Target, a PIN domain-containing protein: MFLADTNIFLEILLKQDKGEDCKKFLNDNIGNIRITDFSLHSIGVILFKHDKQDIFQKFVEDAMPNTKFLSLPVDLYREVVNARKSLNLDFDDAYQYSIAKHYSLKVVTMDRDFEGIKDVDILFL

Starting antibody Fv: VH: EVQLVESGGGLVQPGGSLRLSCAASGFTFDDYVMHWVRQAPGKGLEWVASIIPKLGSTSYADSVKGRFTISADTSKNTAYLQMNSLRAEDTAVYYCARGDKDPDSLLFPFQTYIEYWGQGTLVTVSS VL: DIQMTQSPSSLSASVGDRVTITCRASQSISKYLAWYQQKPGKAPKLLIYSADKLQSGVPSRFSGSRSGTDFTLTISSLQPEDFATYYCQQYLSKYLTFGQGTKVEIK

The site is a mostly helical surface. Heavy-chain CDR-H3 lies against hydrophobic target residues including F9, L13, I30 and F59, CDR-H2 meets target K24 and N27, and the light chain reaches target E61, D62 and P65. Numbering runs sequentially along each chain. Nothing was assayed: every structure and binding effect is a model's prediction.

## Mutant 1

Does heavy-chain L106S make the binder attach better? No, it is predicted to attach less well. This CDR-H3 leucine packs against target L13, I55 and K58, whereas serine keeps only the backbone hydrogen bond to target D62. Leaving that patch uncovered probably explains the loss.

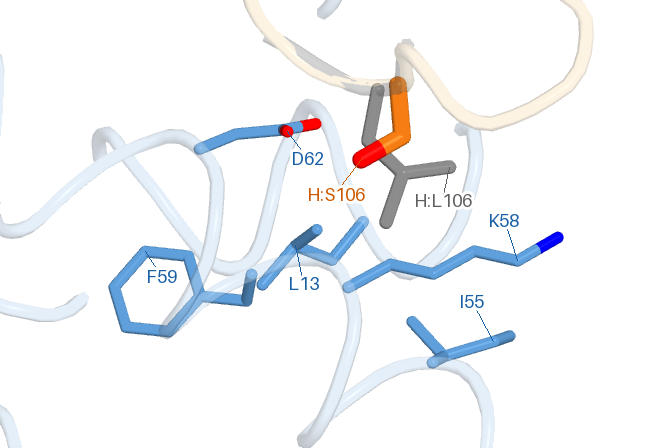
Heavy-chain L106S near target L13, I55 and K58, with the old side chain gray, the new one orange and target residues blue. Here and below, any dashes link polar atoms that lie close in one sampled model; the description keeps to bonds found in a majority of the models.

## Mutant 2

What should light-chain L92D+S93T do to binding? It is expected to diminish it. In CDR-L3, position 92 still meets target P65, and position 93 still only grazes target N66. Aspartate may be unwelcome near acidic target E61 and D62, but neither mutation is tested alone.

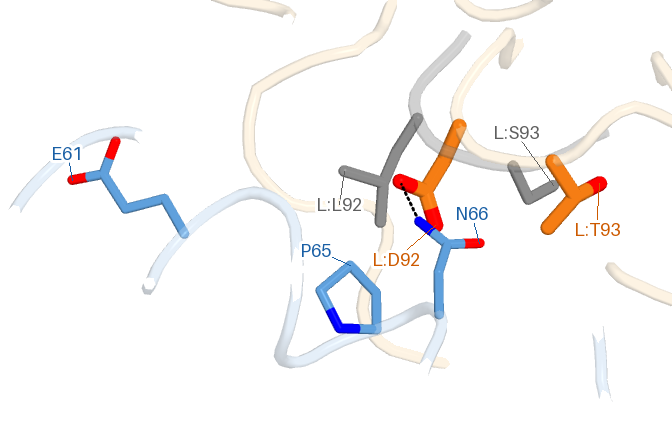
Light-chain L92D+S93T with target E61, P65 and N66.

## Mutant 3

Does heavy-chain L55I+F108L plus light-chain L92I disrupt association? Yes, the model predicts so. Both isoleucines preserve their predecessors' contacts, and light-chain I92 adds a backbone hydrogen bond to target N66. Heavy-chain L108, however, loses target L26, I30 and D62, making the missing ring a suspect.

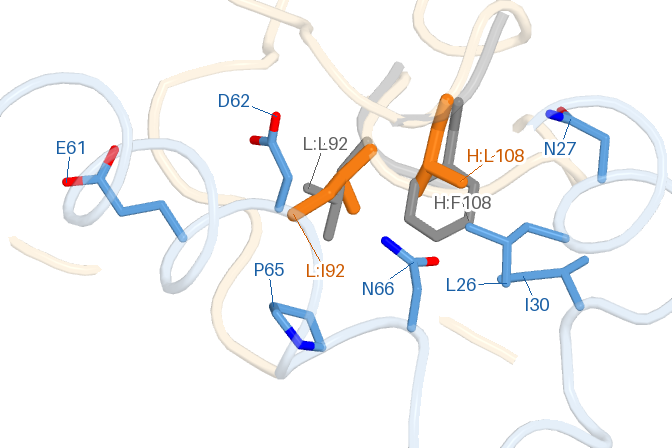
Heavy-chain F108L and light-chain L92I near target L26, I30, P65 and N66.

## Mutant 4

What follows from heavy-chain F108R? Predicted binding is greatly reduced, and the complex cannot be modelled reliably. Arginine presumably brings an unsuitable charge to where phenylalanine covers hydrophobic target L26 and I30.

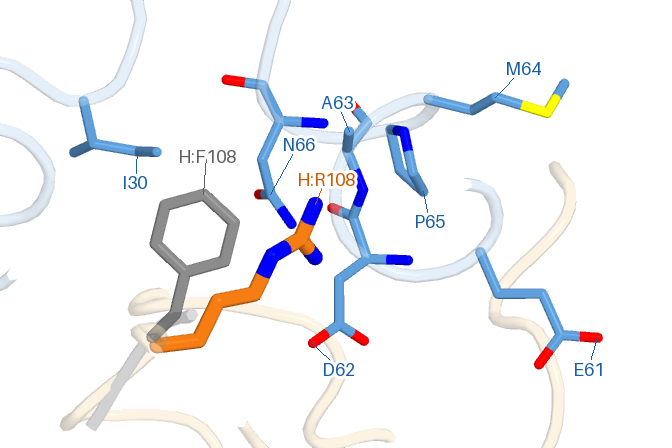
Heavy-chain F108R, laid onto the parent's pose, near target I30, D62 and N66.

## Mutant 5

Does heavy-chain L107F improve attachment? No, it is predicted to stay about as before. Phenylalanine keeps leucine's contacts with target F9, I12, F59 and D62 and also reaches L13, L26 and A63, while heavy-chain F110 loses target I30. The pocket apparently accepts a ring without rewarding it, and leucine stays.

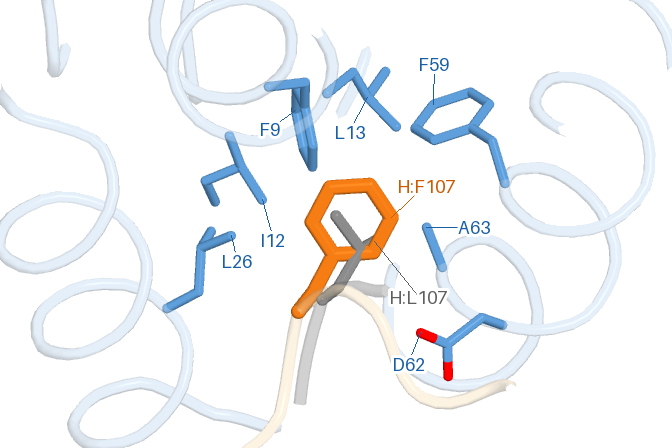
Heavy-chain L107F among target F9, I12, L26 and F59.

## Mutant 6

How should light-chain Y32F+L92Y affect binding? It is expected to weaken it. Removing the hydroxyl at CDR-L1 position 32 removes a hydrogen bond to target D62. Light-chain Y92 adds hydrogen bonds to target N66 and the D62 backbone, so the contacts alone do not explain the decline.

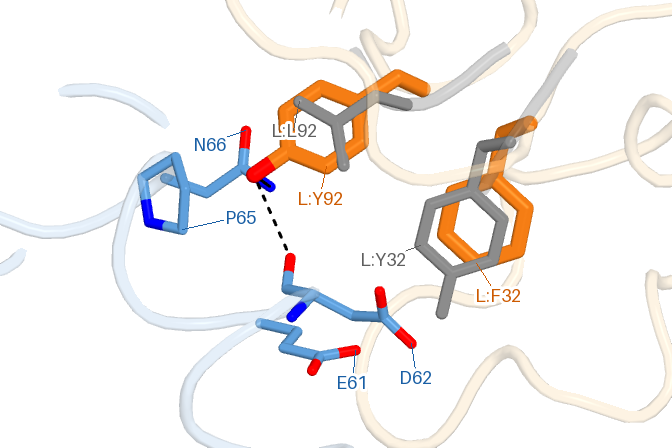
Light-chain Y32F+L92Y with target D62, P65 and N66.

## Mutant 7

Is association disrupted by light-chain K94Y? No, it is essentially unaffected in the model. Lysine bonds to the target N27 backbone and rests against target I30, while tyrosine only brushes I30 and N66. Backbone hydrogen bonds gained elsewhere may compensate. The parent sequence stands.

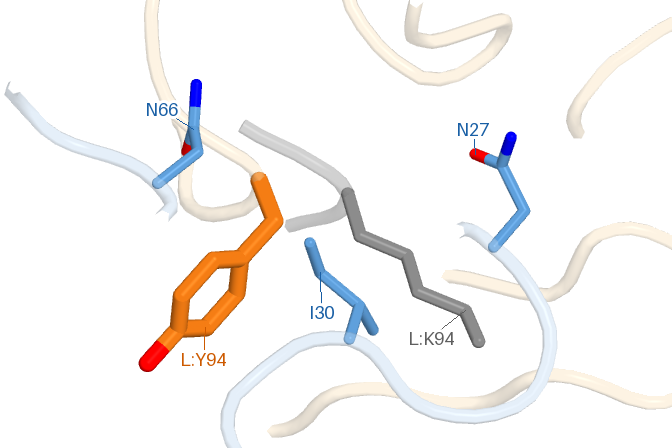
Light-chain K94Y with target N27, I30 and N66.

## Mutant 8

What is the consequence of heavy-chain Q111P? Computed binding falls sharply, with no trustworthy placement on the target. Glutamine has only marginal contact with target D62 and N66, so the likelier cause is proline distorting CDR-H3.

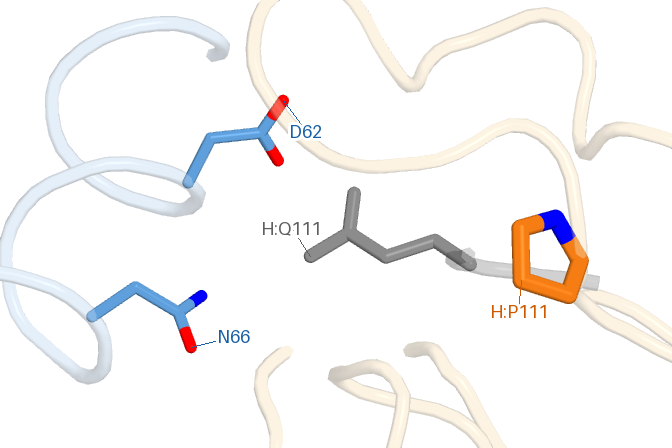
Heavy-chain Q111P, laid onto the parent's pose, beside target D62 and N66.

## Mutant 9

Does the binder attach better with heavy-chain P109L? Yes, it is predicted to attach far better. Proline simply rests against target N27, whereas leucine forms a backbone hydrogen bond to it. Heavy-chain L107 also bonds to N27, heavy-chain I52 gains contact with it, and heavy-chain L106 reaches target F59. Replacing proline frees a backbone NH and probably lets the loop settle. This mutant becomes the parent sequence.

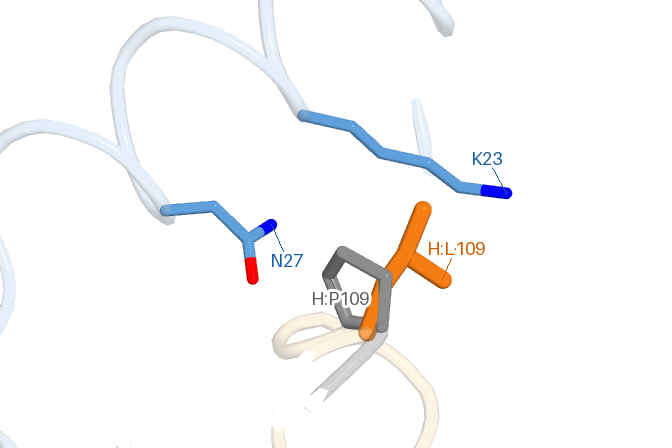
Heavy-chain P109L beside target K23 and N27.

## Mutant 10

What effect should heavy-chain F108L have alone? It is expected to diminish binding. Leucine retains target I30 and N66 but misses L26, and heavy-chain L106 and L107 lose target F59 and F9, respectively. The ring seems to seat its neighbours as well as itself.

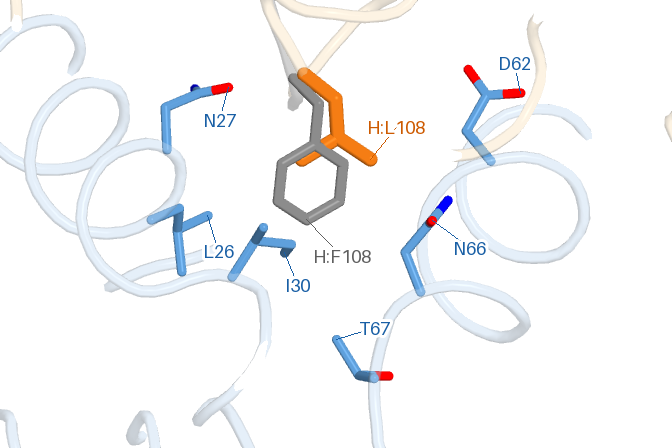
Heavy-chain F108L near target L26, I30 and N66.

## Mutant 11

Does heavy-chain D104F+F108L disrupt association? Yes, severely, according to the model. Heavy-chain L108 again misses target L26, and F104 touches target K58 but cannot form aspartate's salt bridge. The drop exceeds that of F108L alone, suggesting that the lost charge adds to the cost.

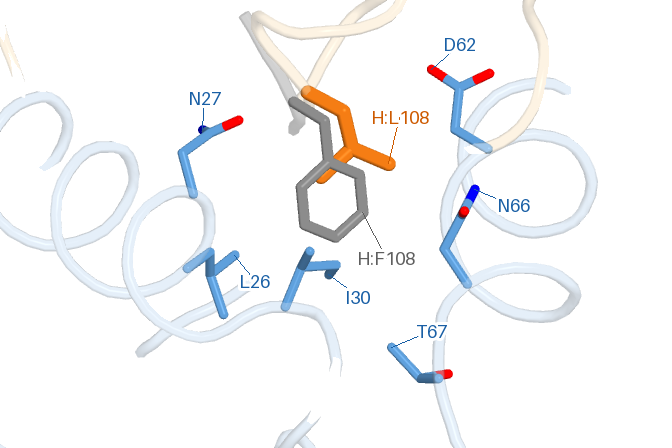
Heavy-chain F108L, from the paired mutant, near target L26, I30 and N66.

## Mutant 12

What comes of heavy-chain I52T+L106K+F108Y? Predicted binding is greatly reduced, and no dependable complex emerges. These positions pack against target N27, L13 and L26, respectively, in the parent. Each mutation adds polarity, and lysine would sit near target K58, but their effects cannot be separated.

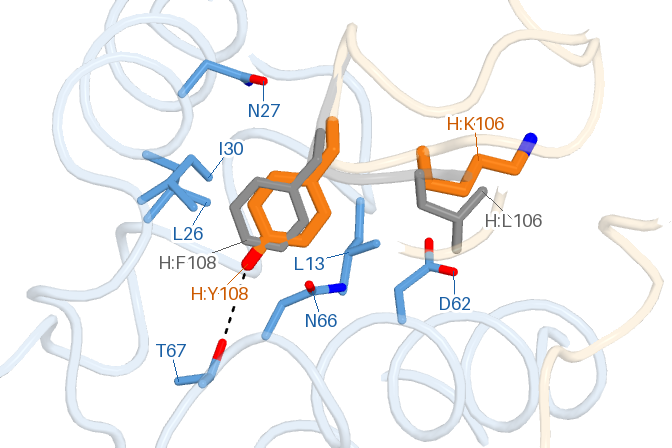
Heavy-chain L106K+F108Y near target L13, L26 and I30.

## Mutant 13

Does heavy-chain S105I+L106S help the binder attach? Yes, it is predicted to attach better. Position 105 goes from skimming target D62 to packing against target L13, K15 and K58, while position 106 gives up its packing. Heavy-chain D104 trades its salt bridge to target K58 for a backbone hydrogen bond to target K23. Since L106S alone fared worse in an earlier parent, isoleucine plausibly takes over covering the patch. Both mutations enter the parent sequence.

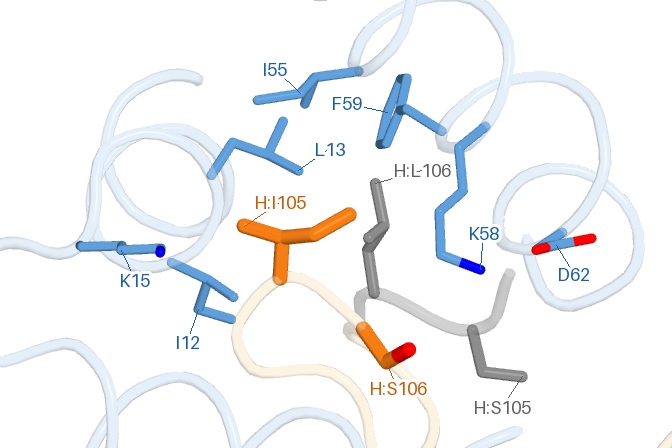
Heavy-chain S105I+L106S near target L13, K15 and K58.

## Mutant 14

What should the reversion heavy-chain L109P do? It is expected to weaken binding. Proline touches target K23 and N27 but loses the backbone hydrogen bond to N27, and other bonds shift around it. This supports the idea that position 109 needs a free NH, and leucine stays.

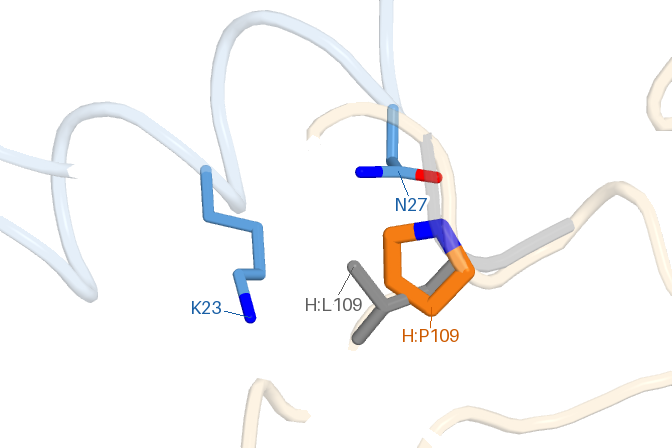
Heavy-chain L109P beside target K23 and N27.

## Mutant 15

Does heavy-chain P103D+D104E plus light-chain S30Y disrupt association? No, the model predicts that it promotes it. Where proline hardly meets the target, heavy-chain D103 forms a salt bridge with target K58 and a backbone hydrogen bond to target K23. Heavy-chain E104 keeps the parent's salt bridge to target K15 and adds packing there. Light-chain position 30, lacking steady contact in the parent, now leans on target P65. Acids suit these lysines and rings suit proline, though no single mutation can be credited. All three join the parent sequence.

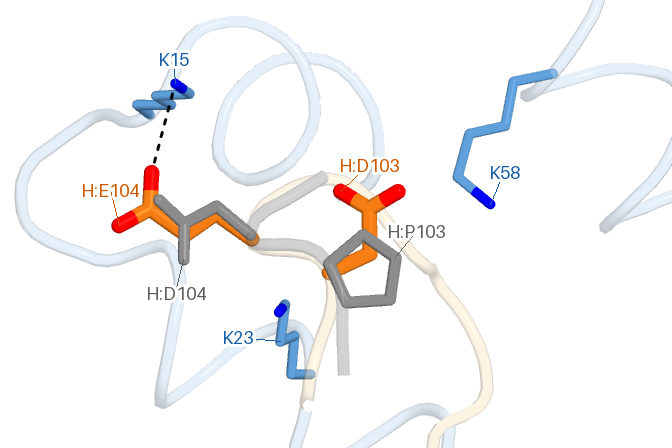
Heavy-chain P103D+D104E with target K15, K23 and K58.

## Mutant 16

What results from light-chain Y30F? Predicted binding is about unaltered. Either ring lies against target P65, although light-chain L92 loses that contact in the mutant. The hydroxyl appears dispensable, but tyrosine is kept.

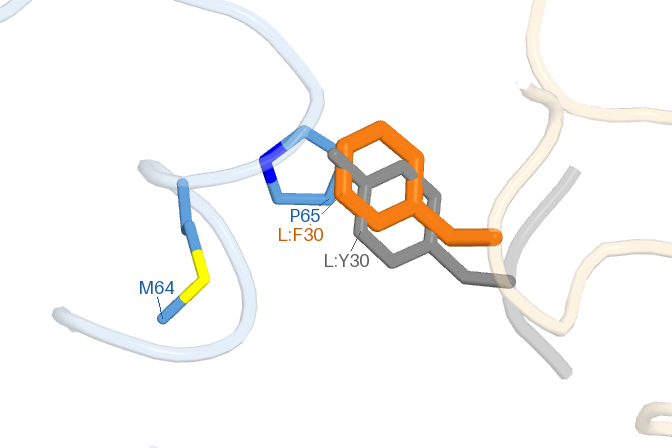
Light-chain Y30F beside target M64 and P65.

## Mutant 17

Does heavy-chain I52L+L55F+L107P improve attachment? No, the binder is predicted to attach far less well. In CDR-H2, L52 loses target N27 and F55 loses target E20. Heavy-chain P107 keeps target F9 and F59 but loses I12, L26 and the backbone hydrogen bond to D62. An underfilled pocket is a plausible cause, though the mutations are not separated.

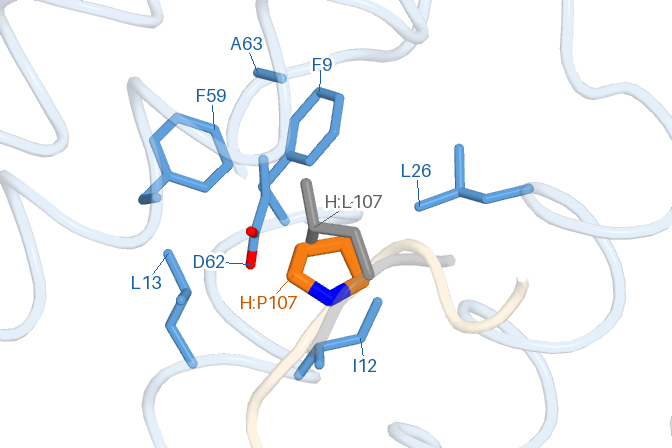
Heavy-chain L107P among target F9, I12, L26 and F59.

## What the target wants

The best design is mutant 15, carrying heavy-chain P103D+D104E+S105I+L106S+P109L and light-chain S30Y. It is predicted to bind far better than the starting Fv, with a confidently modelled interface.

Its sequence: VH: EVQLVESGGGLVQPGGSLRLSCAASGFTFDDYVMHWVRQAPGKGLEWVASIIPKLGSTSYADSVKGRFTISADTSKNTAYLQMNSLRAEDTAVYYCARGDKDDEISLFLFQTYIEYWGQGTLVTVSS VL: DIQMTQSPSSLSASVGDRVTITCRASQSIYKYLAWYQQKPGKAPKLLIYSADKLQSGVPSRFSGSRSGTDFTLTISSLQPEDFATYYCQQYLSKYLTFGQGTKVEIK

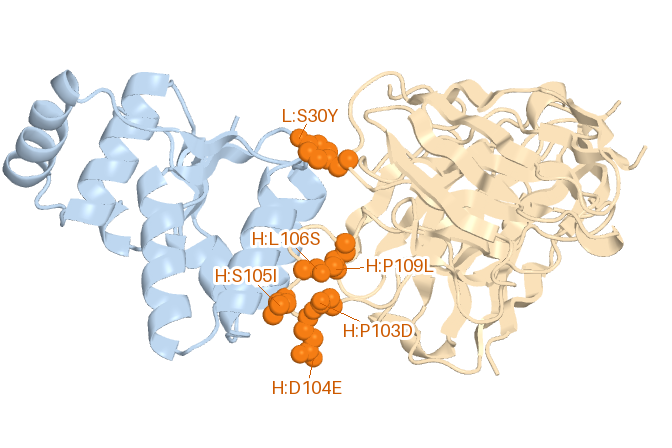
The final complex, with the target pale blue, the binder pale orange and side chains that differ from the start as orange spheres.

The predictions favor an interface carried by CDR-H3, with a hydrophobic centre. Heavy-chain 107 suits leucine or phenylalanine against target F9, I12 and F59, and heavy-chain 108 prefers phenylalanine against target L26 and I30. An aliphatic side chain at heavy-chain 105 or 106 should cover target L13, and leucine at heavy-chain 109 allows a backbone bond to target N27.

At the edges, the favored design sets acids at heavy-chain 102, 103 and 104 against target K23, K58 and K15, and a ring at light-chain 30 against target P65.

The predictions discourage proline at heavy-chain 109 or 111, leucine or arginine at heavy-chain 108, and leaving target L13 uncovered. Proline at heavy-chain 107, phenylalanine at heavy-chain 104 and replacements for light-chain L92 also look unpromising, though they appear only in combinations.